# A helical minibinder against CdiIo1

Target, CdiIo1 from Pseudomonadota: MYYLMIWDRYLASIGRDGCLDKVEIPLDVANFFFRLDVEQYPILSSLSFDDYDMFSGAQIDSLVGELCSVASINPLISETVELMVDIMLKVRALGKNILFDPFKVD

Starting binder, 67 residues: GPRLTLKEVRLELAPEVIEFAHYAIKHLGVSEEELRAAFREIFSGSKDPAEVRRAFEEFREAVLAAQ

The site has two neighbouring nonpolar patches. The binder's first helix lays L11, A14, V17 and I18 across the patch formed by target L27, F34 and F49, then runs on to target F103 and V105. Its second helix meets target F49 and F103 and a polar rim of target D50, D51 and Y52.

Nothing here is measured: structures and effects on binding are all model predictions. Each variant is made from the best design so far, the baseline, and compared with it.

## The contact faces of the two helices

L11→K + H22→M comes out behind in the prediction. In the baseline, binder L11 rests against target F34 and R35, with a backbone hydrogen bond to R35, while binder H22 touches target M1 and V105. The variant has no reliable pose, but a charged lysine plausibly suits the F34 surface less than leucine does.

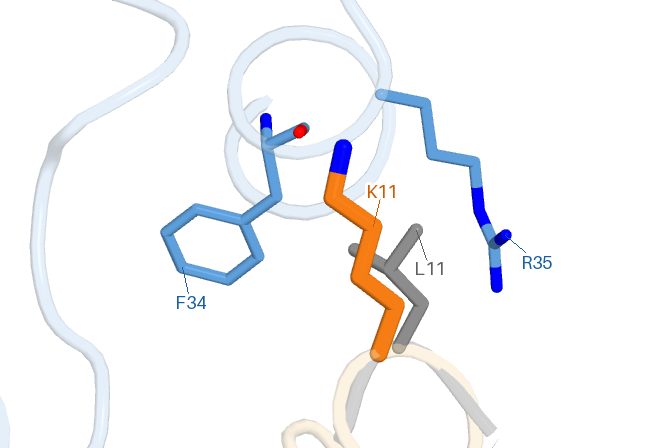
L11→K laid onto the baseline pose near target F34 and R35, with the old side chain gray, the new one orange and target residues blue. The close-ups each come from a single predicted structure, whose polar contacts are dashed; the description keeps to bonds found in a majority of the models.

With L11→F + A14→L, predicted affinity is lower. Binder A14 sits against target F34 and F49, a helical turn from binder L11. Enlarging both may crowd target F34, though the new arrangement is too uncertain to confirm this.

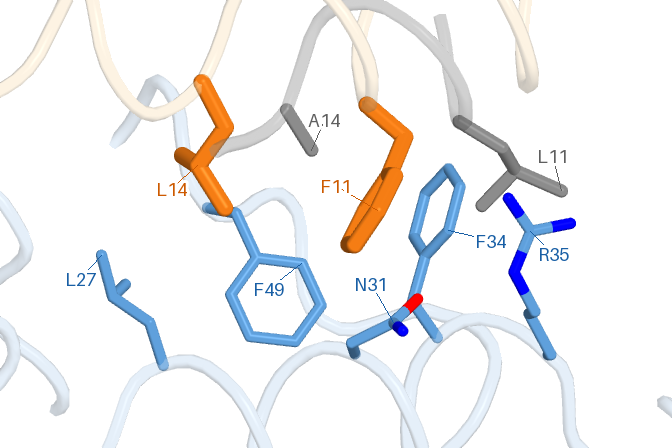
L11→F + A14→L beside target L27, N31, F34, R35 and F49.

Predicted binding is reduced by H22→V + R36→Y. Binder R36, on the second helix, forms a salt bridge with target D51 and lies along target Y52 and F103. Tyrosine cannot pair charges, and valine shortens the reach of position 22. Either could explain why the model cannot place this variant with confidence.

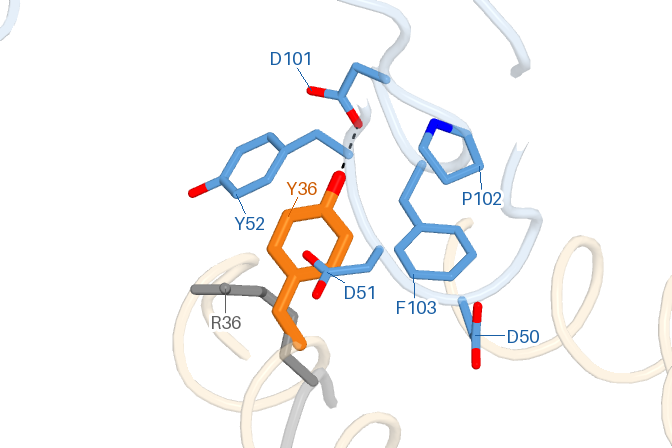
R36→Y among target D50, D51, Y52 and F103.

R36→Q + F39→N also lowers predicted affinity. Glutamine gives up the charge facing target D51, and asparagine replaces a ring that lies against target D50 and F103. No dependable pose emerges, and the two losses cannot be separated.

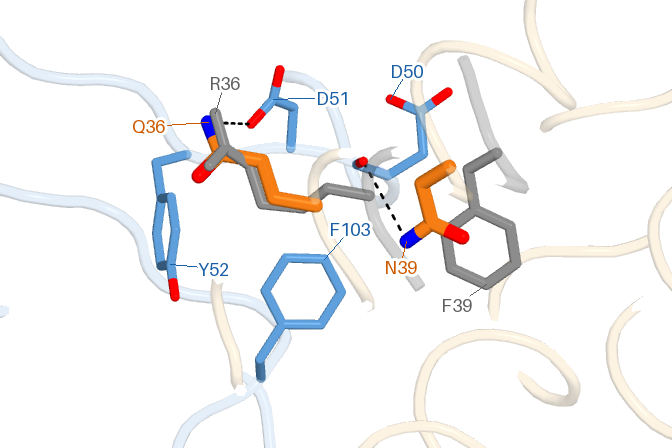
R36→Q + F39→N facing target D50, D51, Y52 and F103.

## Around target F103 and F34

P15→G + A21→S comes out ahead in the prediction and becomes the baseline. On the first helix, position 15 still only grazes target L27 and N31, and position 21 still meets target F103. The gain appears on the second helix, where binder L35 now reaches that same ring. The helices may settle differently, but neither change can be credited alone.

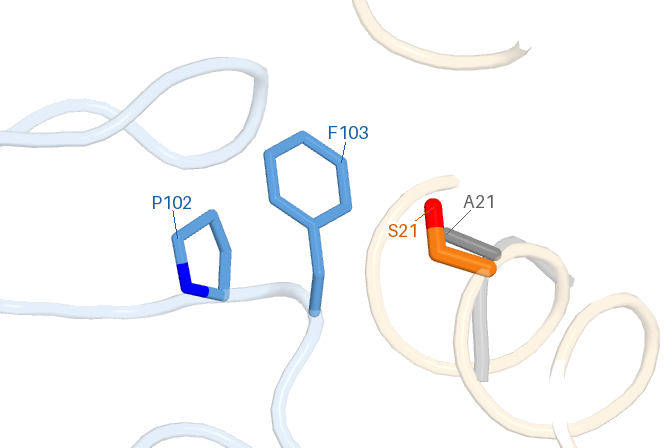
A21→S next to target P102 and F103.

For E32→N + F43→V, predicted affinity decreases sharply. Binder E32 hydrogen-bonds to target Y52 and touches target F103; farther along the second helix, F43 covers target F49 and D50. The variant's placement is unresolved, but valine is probably too short to replace that ring.

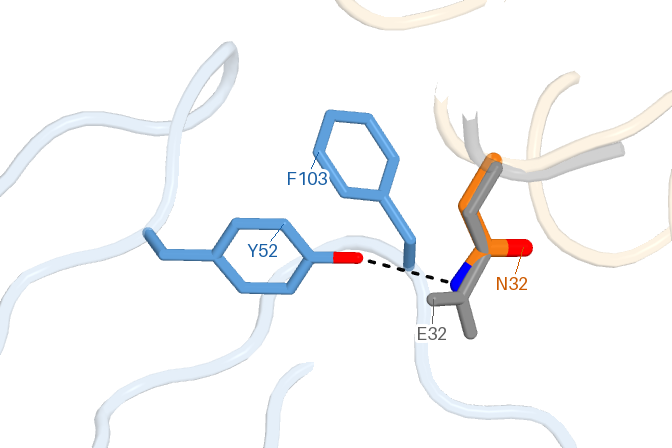
E32→N near target Y52 and F103.

L11→Y + V17→M falls far behind in the prediction. Binder L11 and V17 offer compact aliphatic surfaces to target F34 and F49, respectively. The bulkier pair yields no trustworthy pose, which may again reflect limited room on this patch.

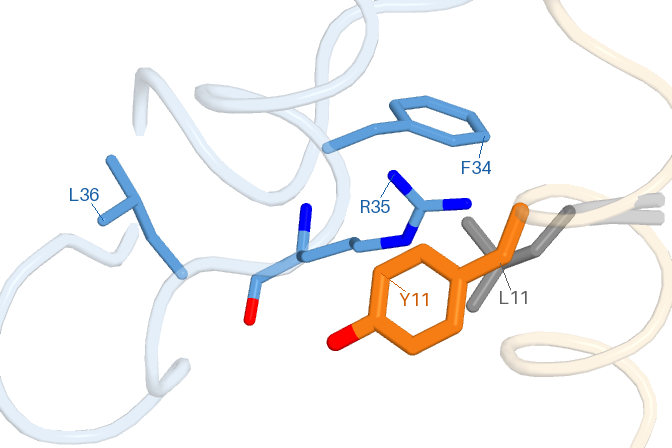
L11→Y beside target F34, R35 and L36.

Predicted binding is greatly reduced with L35→S + R36→E. Serine removes most of the nonpolar side chain that meets target F103, and glutamate puts a negative charge where arginine pairs with target D51. Lost packing and repulsion are both plausible, though the modelled complex is unreliable.

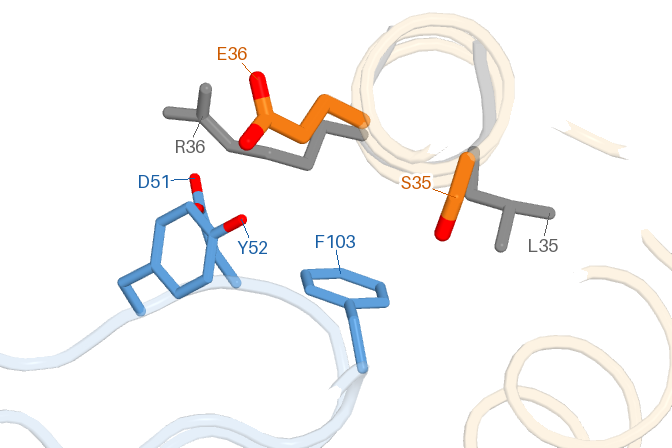
L35→S + R36→E laid onto the baseline pose, with target D51, Y52 and F103.

K7→R leaves predicted binding essentially unchanged and is not kept. Binder K7, early in the first helix, has no steady partner, whereas arginine hydrogen-bonds to the backbone of target F34 and L36. Meanwhile, binder I18 loses a contact it has with target M1 in the baseline. The effects may cancel, or peripheral hydrogen bonds may gain little over bonds to water.

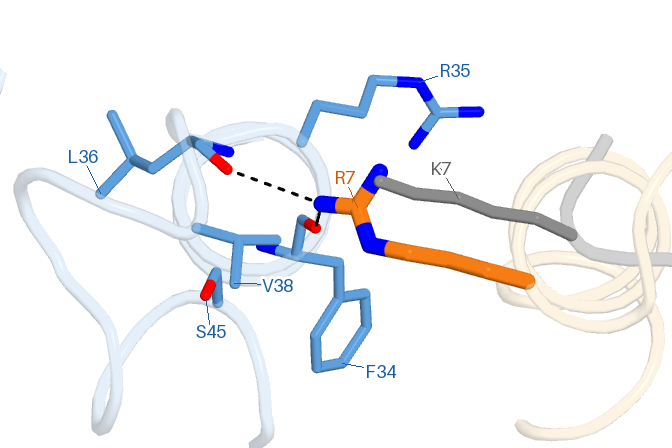
K7→R with target F34, R35, L36, V38 and S45.

L35→W alone makes predicted affinity much lower. Leucine fits against target F103, while tryptophan leaves the binder without a well-defined position. Being nonpolar is evidently not enough here, and the indole is probably too large.

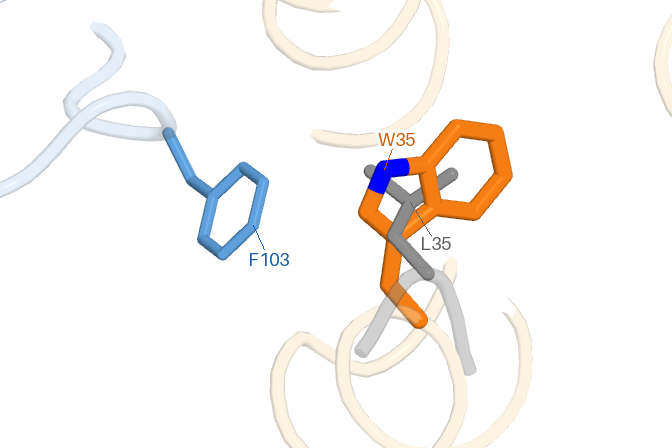
L35→W next to target F103.

## The target's F49 loop and chain ends

F43→H puts the variant far behind in the prediction. Phenylalanine lies against target F49 and D50; with histidine, the model settles on no convincing complex. A smaller, more polar ring seems a poor substitute, consistent with the earlier variant carrying valine here.

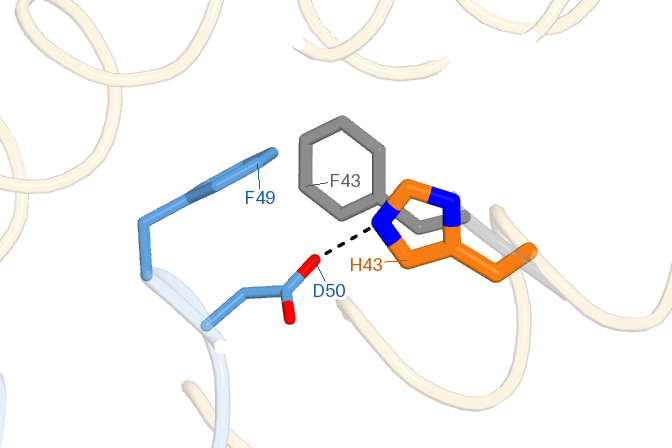
F43→H facing target F49 and D50.

With H22→Q, predicted affinity increases, and the change is carried forward. In the baseline, binder H22 touches only target V105. Glutamine keeps that contact, adds target F103, and hydrogen-bonds to the backbone of target M1, P102 and K104, although binder I18 loses its contact with M1. A flexible amide, both donor and acceptor, appears to suit the backbone groups where the target's two ends meet.

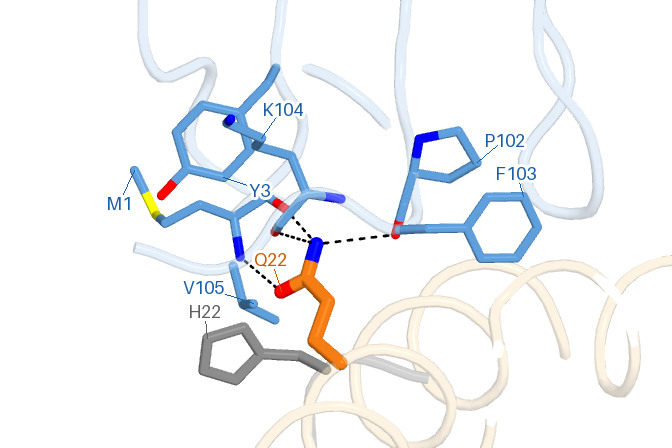
H22→Q among target M1, Y3, P102, F103, K104 and V105.

Predicted affinity drops steeply for A14→W + I25→M. Binder A14 fits closely against target F34 and F49, and binder I25 against target F103 and V105. The new contacts cannot be read reliably. Crowding by tryptophan is a likely cause, though methionine may contribute.

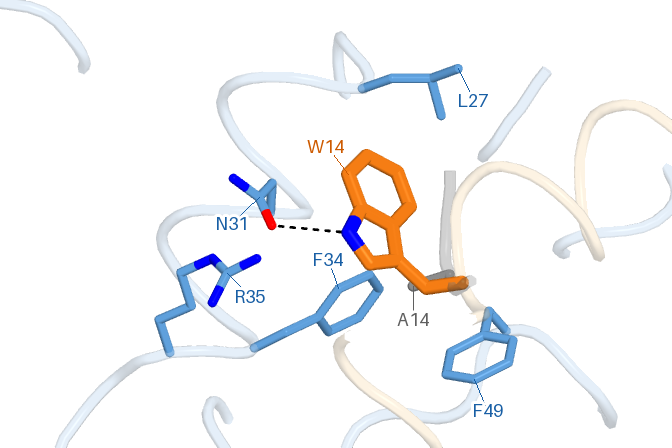
A14→W beside target L27, N31, F34, R35 and F49.

## The polar rim and target L27

E19→D + E32→Q comes out far behind in the prediction. The shorter aspartate on the first helix nearly loses touch with target L27. Glutamine keeps the hydrogen bond to target Y52 and the contact with target F103, while removing a like charge near target D101. These modest shifts do not explain so large a decline.

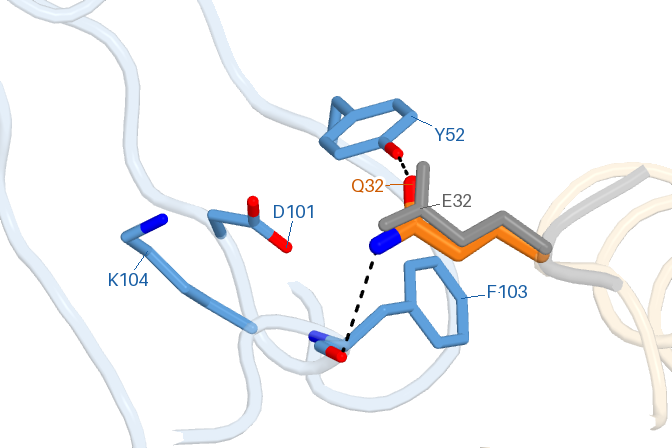
E32→Q near target Y52, D101, F103 and K104.

Predicted binding is improved by E32→P + F39→Y, and both enter the baseline. Proline stays against target F103, shedding the hydrogen bond to target Y52 and the charge near target D101. Tyrosine keeps the old ring's contacts with target D50 and F103. Charge relief alone is a doubtful explanation, since the variant with Q32 shares it. Proline may steady the start of the second helix, or the gain may come from tyrosine.

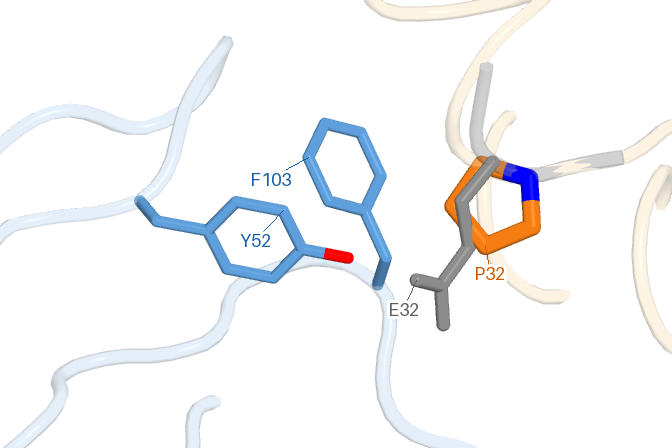
E32→P beside target Y52 and F103.

E19→S + Y39→F decreases predicted affinity. Serine only brushes target L27, while phenylalanine retains the contacts with target D50 and F103. Both variants that shorten binder E19 lose ground, suggesting that its reach matters, but removing the tyrosine hydroxyl could also count.

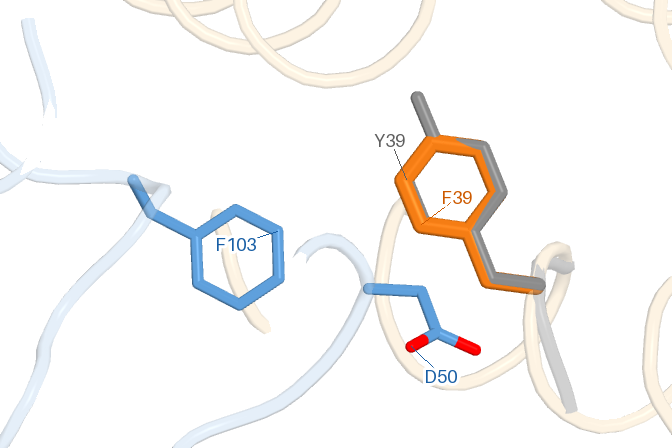
Y39→F facing target D50 and F103.

## The periphery and centre of the interface

For E41→A + K47→D, predicted affinity is higher, and the pair is kept. Neither position, one in the second helix and one in a loop, has a steady target contact before or after, so contacts do not explain the gain. Alanine's preference for helices or the altered charge might play a part.

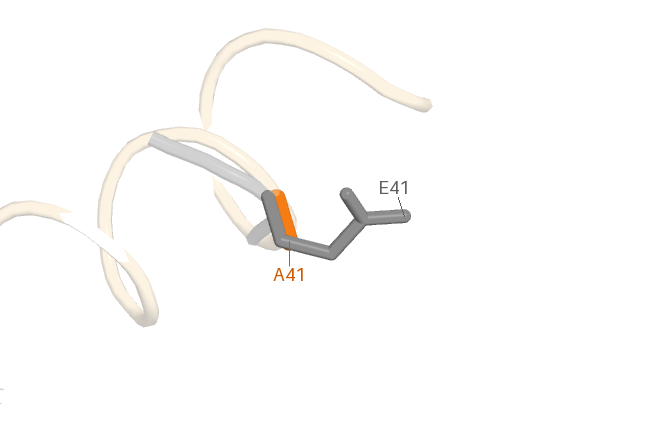
E41→A, with no target residue close enough to be drawn.

Y39→K + F43→Y greatly reduces predicted binding. Together, the baseline rings cover target F49, D50 and F103; the variant has no credible pose. Lysine removes an aromatic face, and the hydroxyl added at position 43 may be hard to accommodate, in keeping with the result for polar histidine.

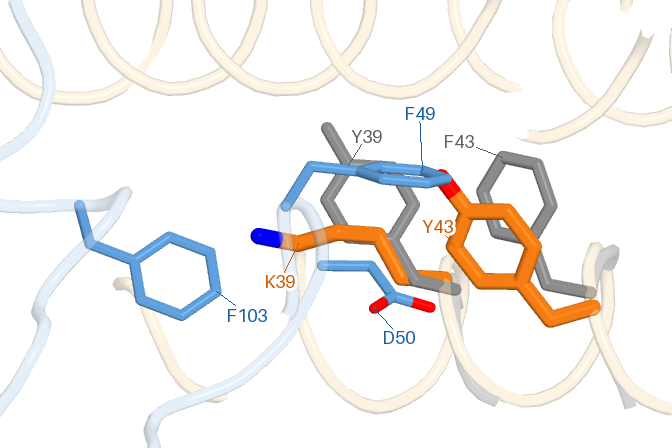
Y39→K + F43→Y laid onto the baseline pose, with target F49, D50 and F103.

With Q22→L, predicted affinity is far lower. Leucine is similar in size to glutamine, but its side chain cannot hydrogen-bond to the backbone of target M1, P102 or K104, and the binder's placement becomes uncertain. This points to the amide as the valuable feature.

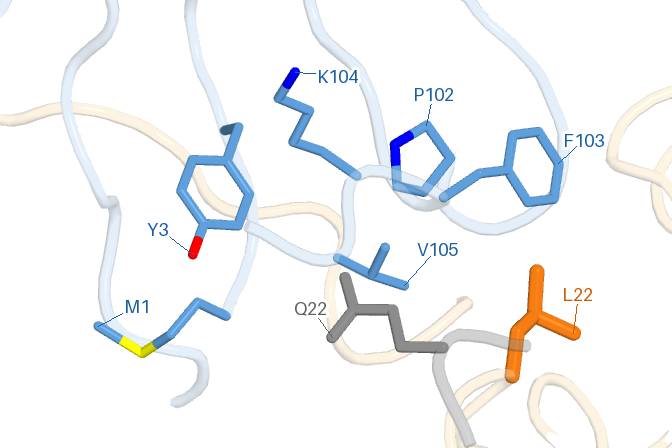
Q22→L laid onto the baseline pose, among target M1, P102, F103, K104 and V105.

## The whole interface

The best design carries P15→G + A21→S + H22→Q + E32→P + F39→Y + E41→A + K47→D. It comes out far ahead of the start in the prediction, with a confidently modelled interface.

Final sequence: GPRLTLKEVRLELAGEVIEFSQYAIKHLGVSPEELRAAYRAIFSGSDDPAEVRRAFEEFREAVLAAQ

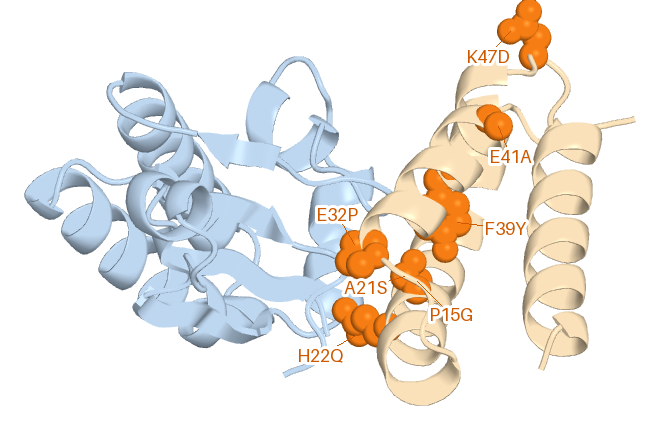
The final complex, with the target pale blue, the binder pale orange and side chains that differ from the start as orange spheres.

Against target L27, F34 and F49, the predictions favor a compact aliphatic face of binder L11, A14, V17 and I18, flanked by the long E19 and the nonpolar ring of F43. Around target F103, they favor binder S21, I25, P32, L35 and an aromatic residue at 39. The preferred polar anchors are binder Q22, bonding to the backbone at the target's chain ends, and binder R36, pairing with target D51.

Single changes give the clearest guidance: the predictions favor glutamine over histidine or leucine at binder position 22, leucine over tryptophan at 35, and phenylalanine over histidine at 43. Paired changes suggest, less firmly, avoiding extra bulk at 11 and 14, charge at 11, shorter side chains at 19, and loss of either the positive charge at 36 or the ring at 39.